User: My target is an addiction module antitoxin from Bacillota: MFEIIATEQFEKDIKFYKRKKKFTNIDDDIDAIIEELEEGNLIGDELKGLELPSNEHSFKVRVANSNTNVGKSNGYRLIYYVVKDDLTIFLLTVYYKKEQEDITVREIVGLIEKYCMD

My starting design is a 64-residue minibinder: GLSTSAARRAFARRLRSALFFYERGLRRLARRAGRRGQPPDPREVRAIDERYVRAVRQILREAA

Where does it sit?

Reply: Its first helix lies across strands and helices of the target. Binder R13, S17, F20 and F21 cover a largely hydrophobic patch that includes target I4, I5, A6, F10, I34 and F90. Around it, binder arginines pair with target E3, E8, D27, D28, D31 and, from the second helix, E38. All structures and binding outcomes here are predictions from modeled complexes, not measurements.

User: What is your best estimate for a trial of S17I: does it strengthen, weaken or preserve binding?

Reply: It weakens it greatly, by this estimate. Binder S17, in the first helix, rests against target I5 and hydrogen-bonds to the backbone of target A6. With isoleucine, no reliable pose emerges. The likely reason is that a larger side chain without a hydroxyl can neither fit nor make that bond.

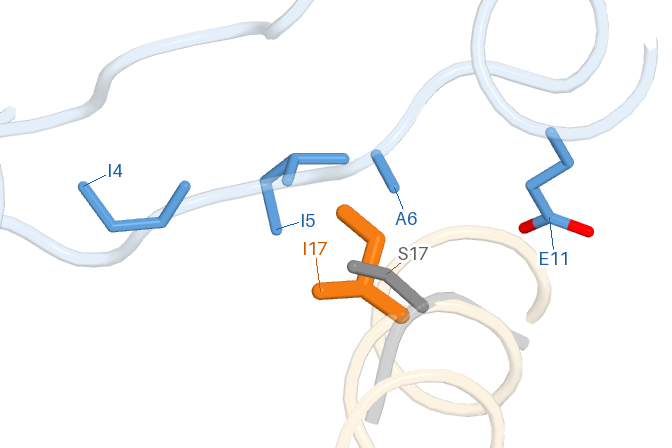
S17I laid onto the earlier design's pose, with the old side chain gray, the new one orange, and target I4, I5, A6 and E11 blue. Each close-up shows one of several predicted models, with close polar atoms joined by dashes; the text follows the consensus of the predictions, so the two can differ.

User: Which direction does affinity move with R16Q?

Reply: Downward, in the prediction. Binder R16 lies against target E8 and forms a salt bridge with it. Glutamine still touches E8 and hydrogen-bonds to target E11, but a neutral amide seems a poor substitute for a positive charge beside these glutamates.

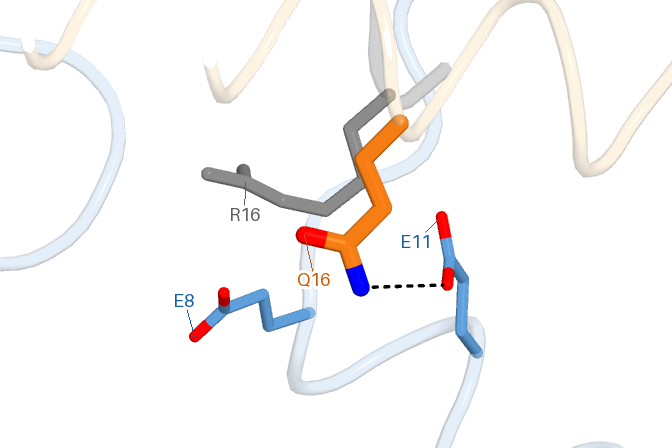
R16Q beside target E8 and E11.

User: I'm worried S5P with A10R might wreck binding. Should I be?

Reply: No, binding is predicted to improve, and this becomes the running best. Binder position 5 has no lasting target contact either way. Binder A10 only grazes target D118, whereas arginine settles against it, and binder R35 gains a salt bridge with target D28. A long, positive side chain plausibly suits the target's acidic end, but neither swap is tested alone.

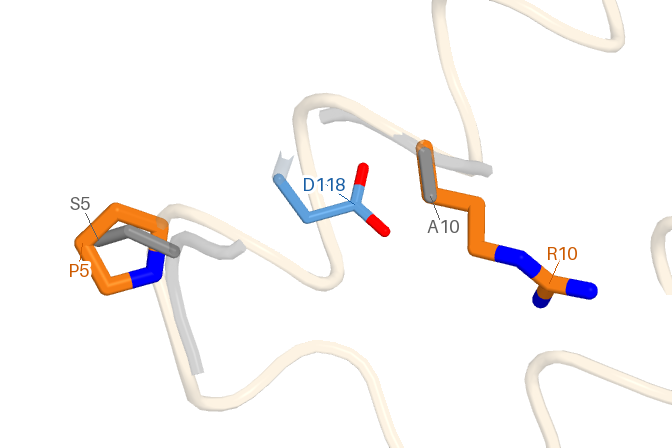
A10R and S5P with target D118.

User: Would R14H with R31H strengthen, weaken or preserve binding relative to that running best?

Reply: Weaken it, by this estimate. Binder H14 touches target I5 but trades the salt bridge with target E3 for a hydrogen bond. Binder H31 keeps the hydrogen bond to target N25 while losing T24 and the D28 bridge. Binder R35 loses its bridge too. Shorter, mostly neutral histidines probably serve these acidic spots less well.

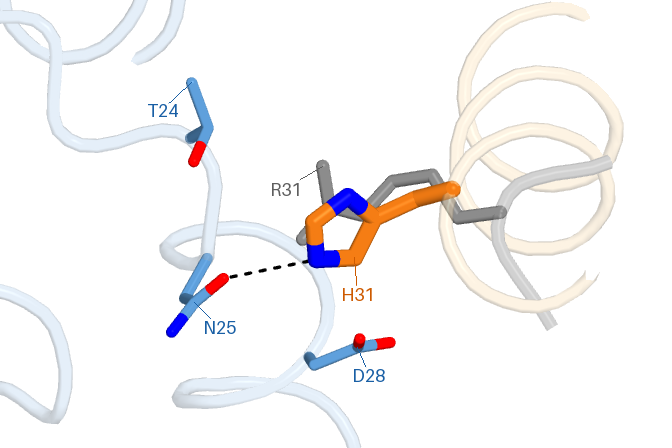
R31H near target T24, N25 and D28.

User: Which way does affinity go with R14K and R51Q?

Reply: Downward, as modeled. Binder K14 preserves the salt bridge with target E3, while Q51, in the second helix, gives up the one with target E38. That loss is the visible suspect, though the lysine may also cost something.

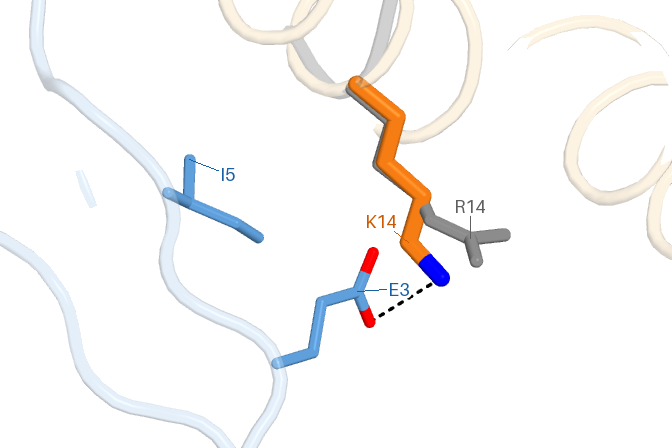
R14K beside target E3 and I5.

User: Should I worry about R16Y?

Reply: Yes, binding is predicted to worsen sharply. Tyrosine stays against target E11 but loses arginine's packing and salt bridge with target E8, and binder R31 loses its hydrogen bond to target N25. Beyond removing the charge, the rigid ring may fit awkwardly here.

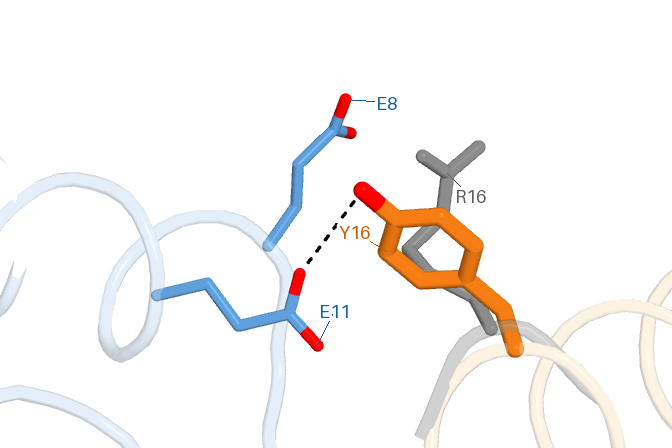
R16Y beside target E8 and E11.

User: What is your estimate for R14K with R35K?

Reply: Weaker binding, by this estimate. Binder K14 keeps the bridge to target E3 and touches I5, but K35 lacks arginine's bridge to target D28. Both swaps conserve charge, so reach or shape may matter, although their effects cannot be separated.

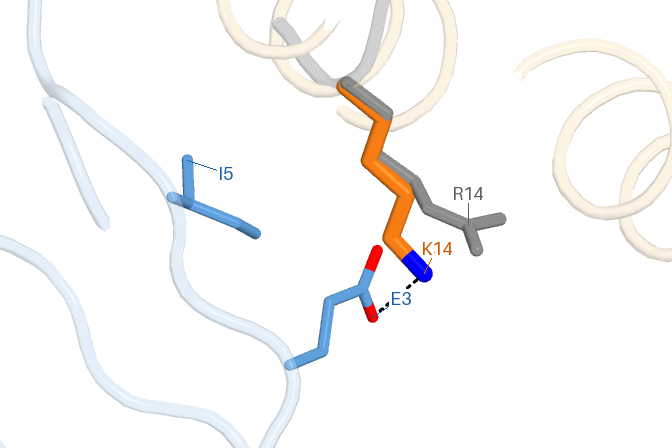
R14K with target E3 and I5.

User: Where does affinity go with R51K and E62D?

Reply: Upward, in the prediction, so both second-helix swaps join the running best. Binder K51 pairs with target E38 as arginine does, and neither acid at binder position 62 holds a target contact. The contacts don't explain the gain.

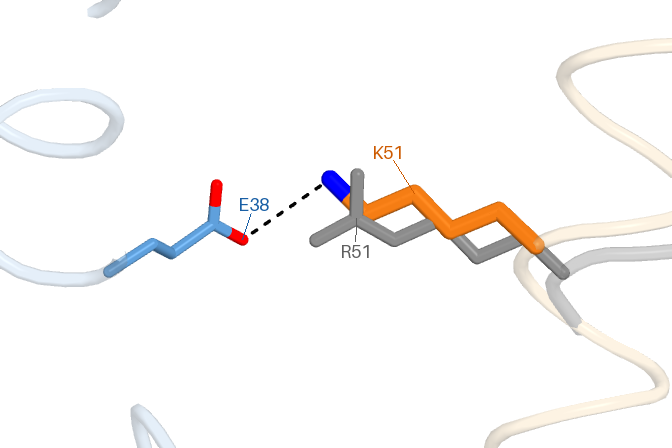
R51K beside target E38.

User: Could R16A damage binding?

Reply: Yes, it is predicted to. In the running best, binder R16 lies against target E8 and forms a salt bridge with E11. Alanine merely brushes E11, which again suggests a need for length and positive charge.

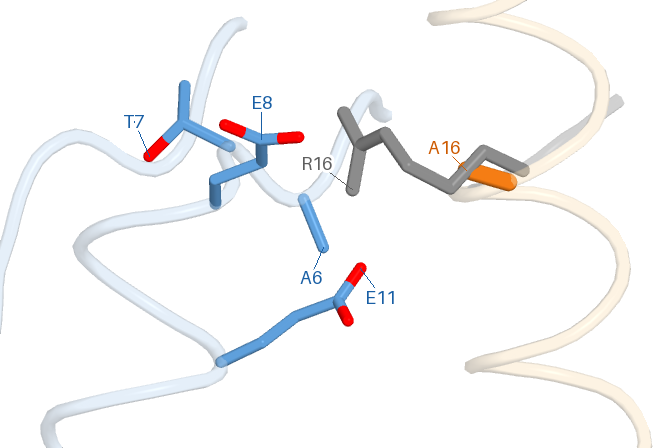
R16A near target A6, T7, E8 and E11.

User: Does R10K with F21S strengthen, weaken or preserve binding?

Reply: It weakens it greatly, by this estimate. Binder F21 nestles among target I4, A6, I34 and L91, whereas serine only skims target E38. Binder K10 loses arginine's packing and salt bridge with target D118. The pose shifts as well: binder F20 leaves target F10 for I34 and L91, and binder S17 loses its backbone hydrogen bond. F20 may be filling the vacated hydrophobic space, which would make F21 an anchor, though both swaps could contribute.

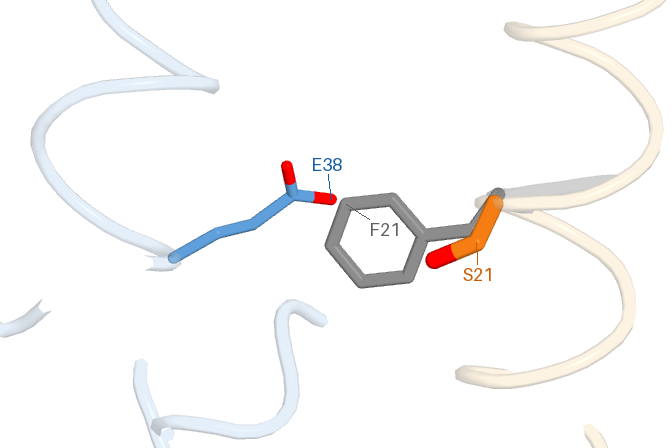
F21S near target E38, with the old binder laid onto the new pose.

User: Which direction does affinity take with R13Y and R16H?

Reply: Downward, as computed. Binder Y13 stays on target I5 and F90 but lacks arginine's bridge to target D118, and binder R10 lets go of D118 too. Binder H16 reduces the bridge with target E11 to a hydrogen bond. Lost charge pairing is a plausible cause.

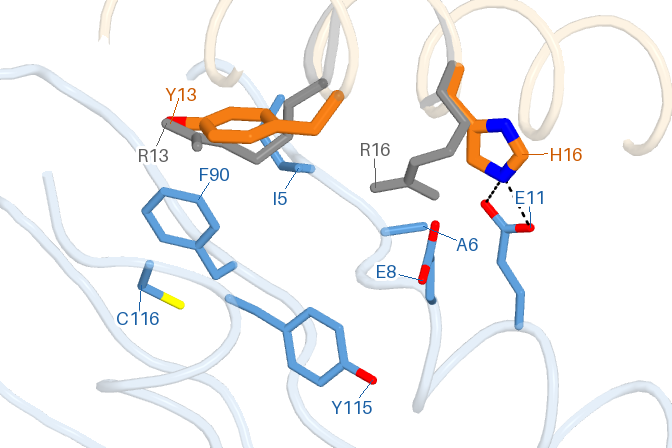
R13Y and R16H with target residues including I5, E8, E11 and F90.

User: Should I be concerned about R13Y with S17W?

Reply: Yes, predicted binding is far worse. There is no trustworthy pose to compare with the hold of binder R13 on target I5, F90 and D118, or of binder S17 on target I5 and A6. Given S17I, crowding at position 17 is the likelier cause.

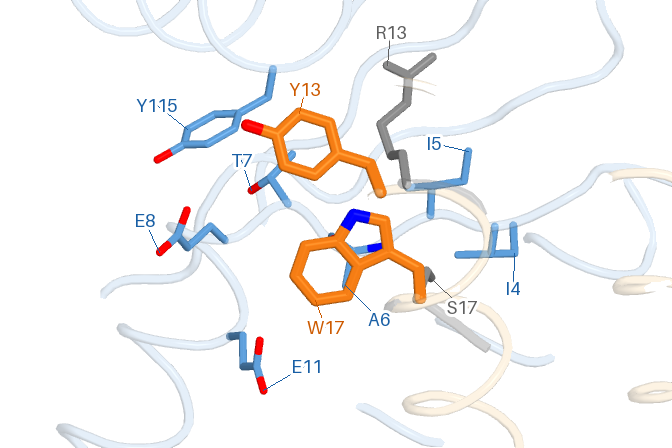
S17W and R13Y with target residues including I4, I5, A6 and Y115.

User: What is your best estimate for A6S on the binder?

Reply: It preserves binding, by this estimate, and the running best keeps alanine. Both side chains rest against target D118 from early in the first helix, and the hydroxyl adds no evident interaction.

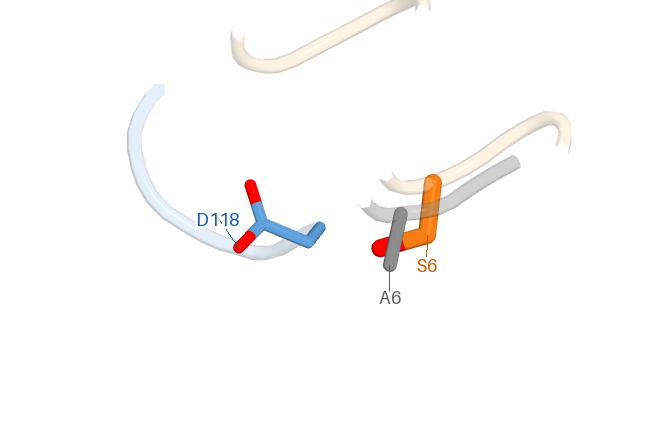
Binder swap A6S beside target D118.

User: Which way does affinity move with R13Y and R35H?

Reply: Nowhere much; predicted affinity stays put, and neither swap is kept. Binder Y13 retains the packing against target I5 and F90 without the D118 bridge, binder R10 no longer rests on D118, and binder H35 loses the bridge to target D28. Those bridges appear dispensable, which points toward R16H in the earlier R13Y and R16H trial.

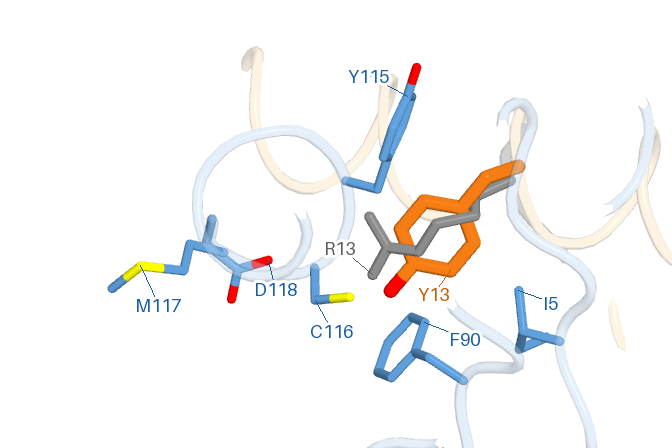
R13Y with target residues including I5, F90 and D118.

User: I'm worried about R9P with R35H. Should I be?

Reply: Yes, binding is predicted to fall steeply. Binder position 9 loses only a glancing touch on target D118, and H35 again drops the bridge to target D28. Binder R13 and R31 even gain hydrogen bonds to the backbone of target Y115 and T24, respectively. Since R35H is tolerated alongside R13Y, suspicion falls on proline, which lacks a backbone NH and may disrupt the first helix.

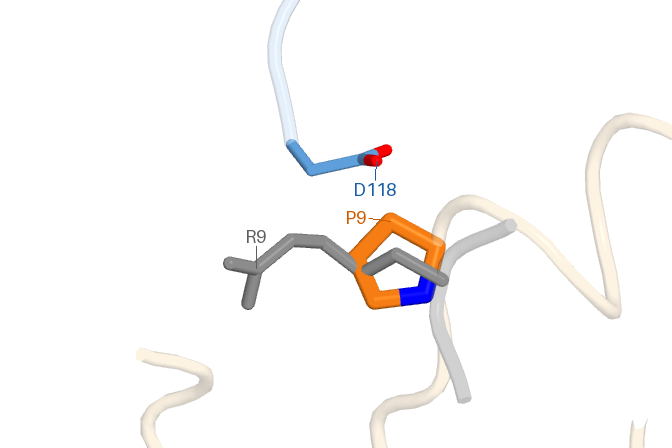
R9P near target D118.

User: Would R24L strengthen, weaken or preserve binding?

Reply: Strengthen it, by this estimate, and the swap enters the running best. Binder R24, in the first helix, forms salt bridges with target D27 and D31 and hydrogen-bonds to the D27 backbone. Leucine gives up those bonds, stays against D27 and reaches target I30. Covering that hydrophobic side chain may be worth more than charge pairs that compete with water.

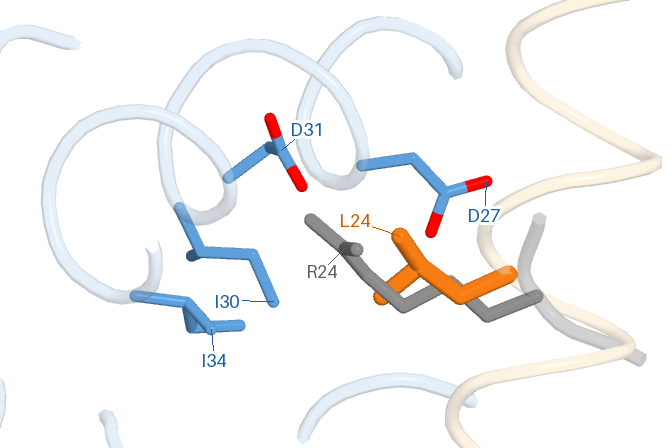
R24L among target D27, I30, D31 and I34.

User: Where does affinity head with L24R and R35A?

Reply: Downward, in the prediction. Binder R24 recovers its bonds to target D27 and D31 but leaves I30, while binder A35 loses the bridge to target D28. This fits a preference for hydrophobic packing at 24, though R35A may share the blame.

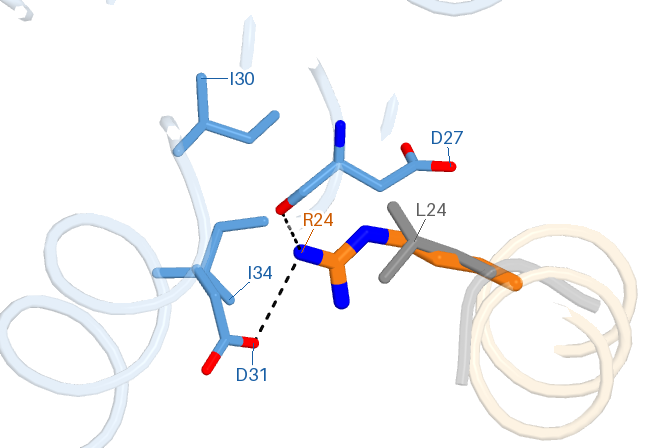
L24R among target D27, I30, D31 and I34.

User: Might L24W wreck binding?

Reply: No, it is predicted to leave binding about the same, so leucine stays. Tryptophan keeps target D27 and I30, extends to F10, I14, D31 and I34, and hydrogen-bonds to D31. Binder R16 gains a bridge to target E11, but binder F21 loses touch with target L91. The broader contact may be offset by disturbing that neighbor.

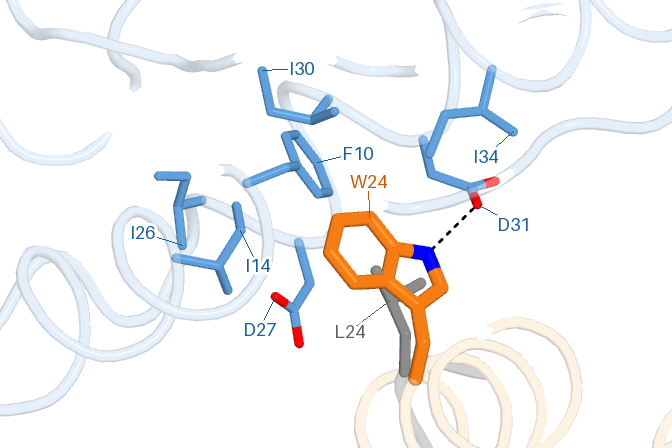
L24W with target residues including F10, I14, D27, I30, D31 and I34.

User: What is your estimate for F20H?

Reply: It weakens binding greatly, by this estimate. Binder F20, midway along the first helix, lies against target A6, F10, E11 and I14, and histidine keeps only A6 and E11. Binder F21 also loses target I34, and binder R27 and R28 lose contacts with target D27. A smaller, polar ring apparently cannot fill this hydrophobic spot.

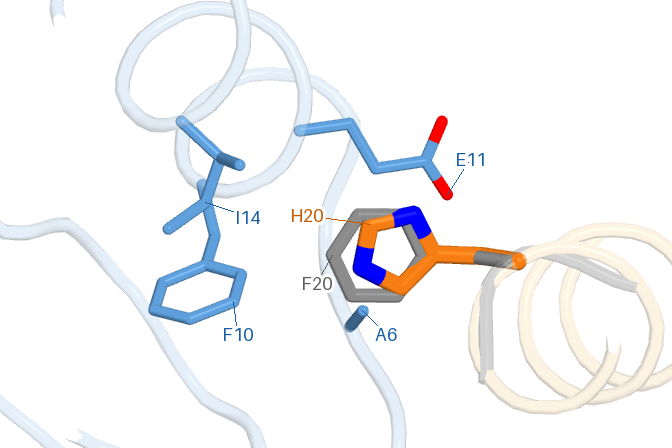
F20H among target A6, F10, E11 and I14.

User: Which design ranks highest overall?

Reply: The one carrying S5P, A10R, R24L, R51K and E62D. It is predicted to bind far better than the start, with a confidently modeled interface.

Its sequence is: GLSTPAARRRFARRLRSALFFYELGLRRLARRAGRRGQPPDPREVRAIDEKYVRAVRQILRDAA

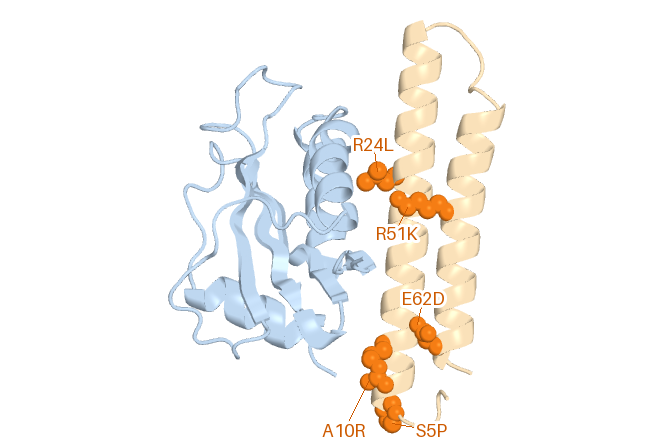
The whole final complex, with the target pale blue, the binder pale orange and the side chains that differ from the start as orange spheres.

User: So what does this target want from a binder?

Reply: The predictions favor an unbroken helix with a hydrophobic center and positive flanks. At the center, they favor binder F20 against target F10 and I14, binder F21 against target I4, I34 and L91, and a small serine at 17 bonding to the backbone of target A6. At binder position 24, leucine against target I30 outranks arginine, and tryptophan offers no clear advance.

On the flanks, arginine at binder position 16, beside target E8 and E11, beats every replacement tried. Paired swaps give more tentative support to binder R10 near target D118, binder R14 near target E3, binder R31 near target N25 and D28, and a positive residue at binder position 51 for target E38. Binder positions 6, 13 and 35 look more forgiving.

The predictions disfavor bulk at 17, a polar ring at 20 and loss of charge at 16. With less certainty, they also argue against a small polar residue at 21 and proline at 9.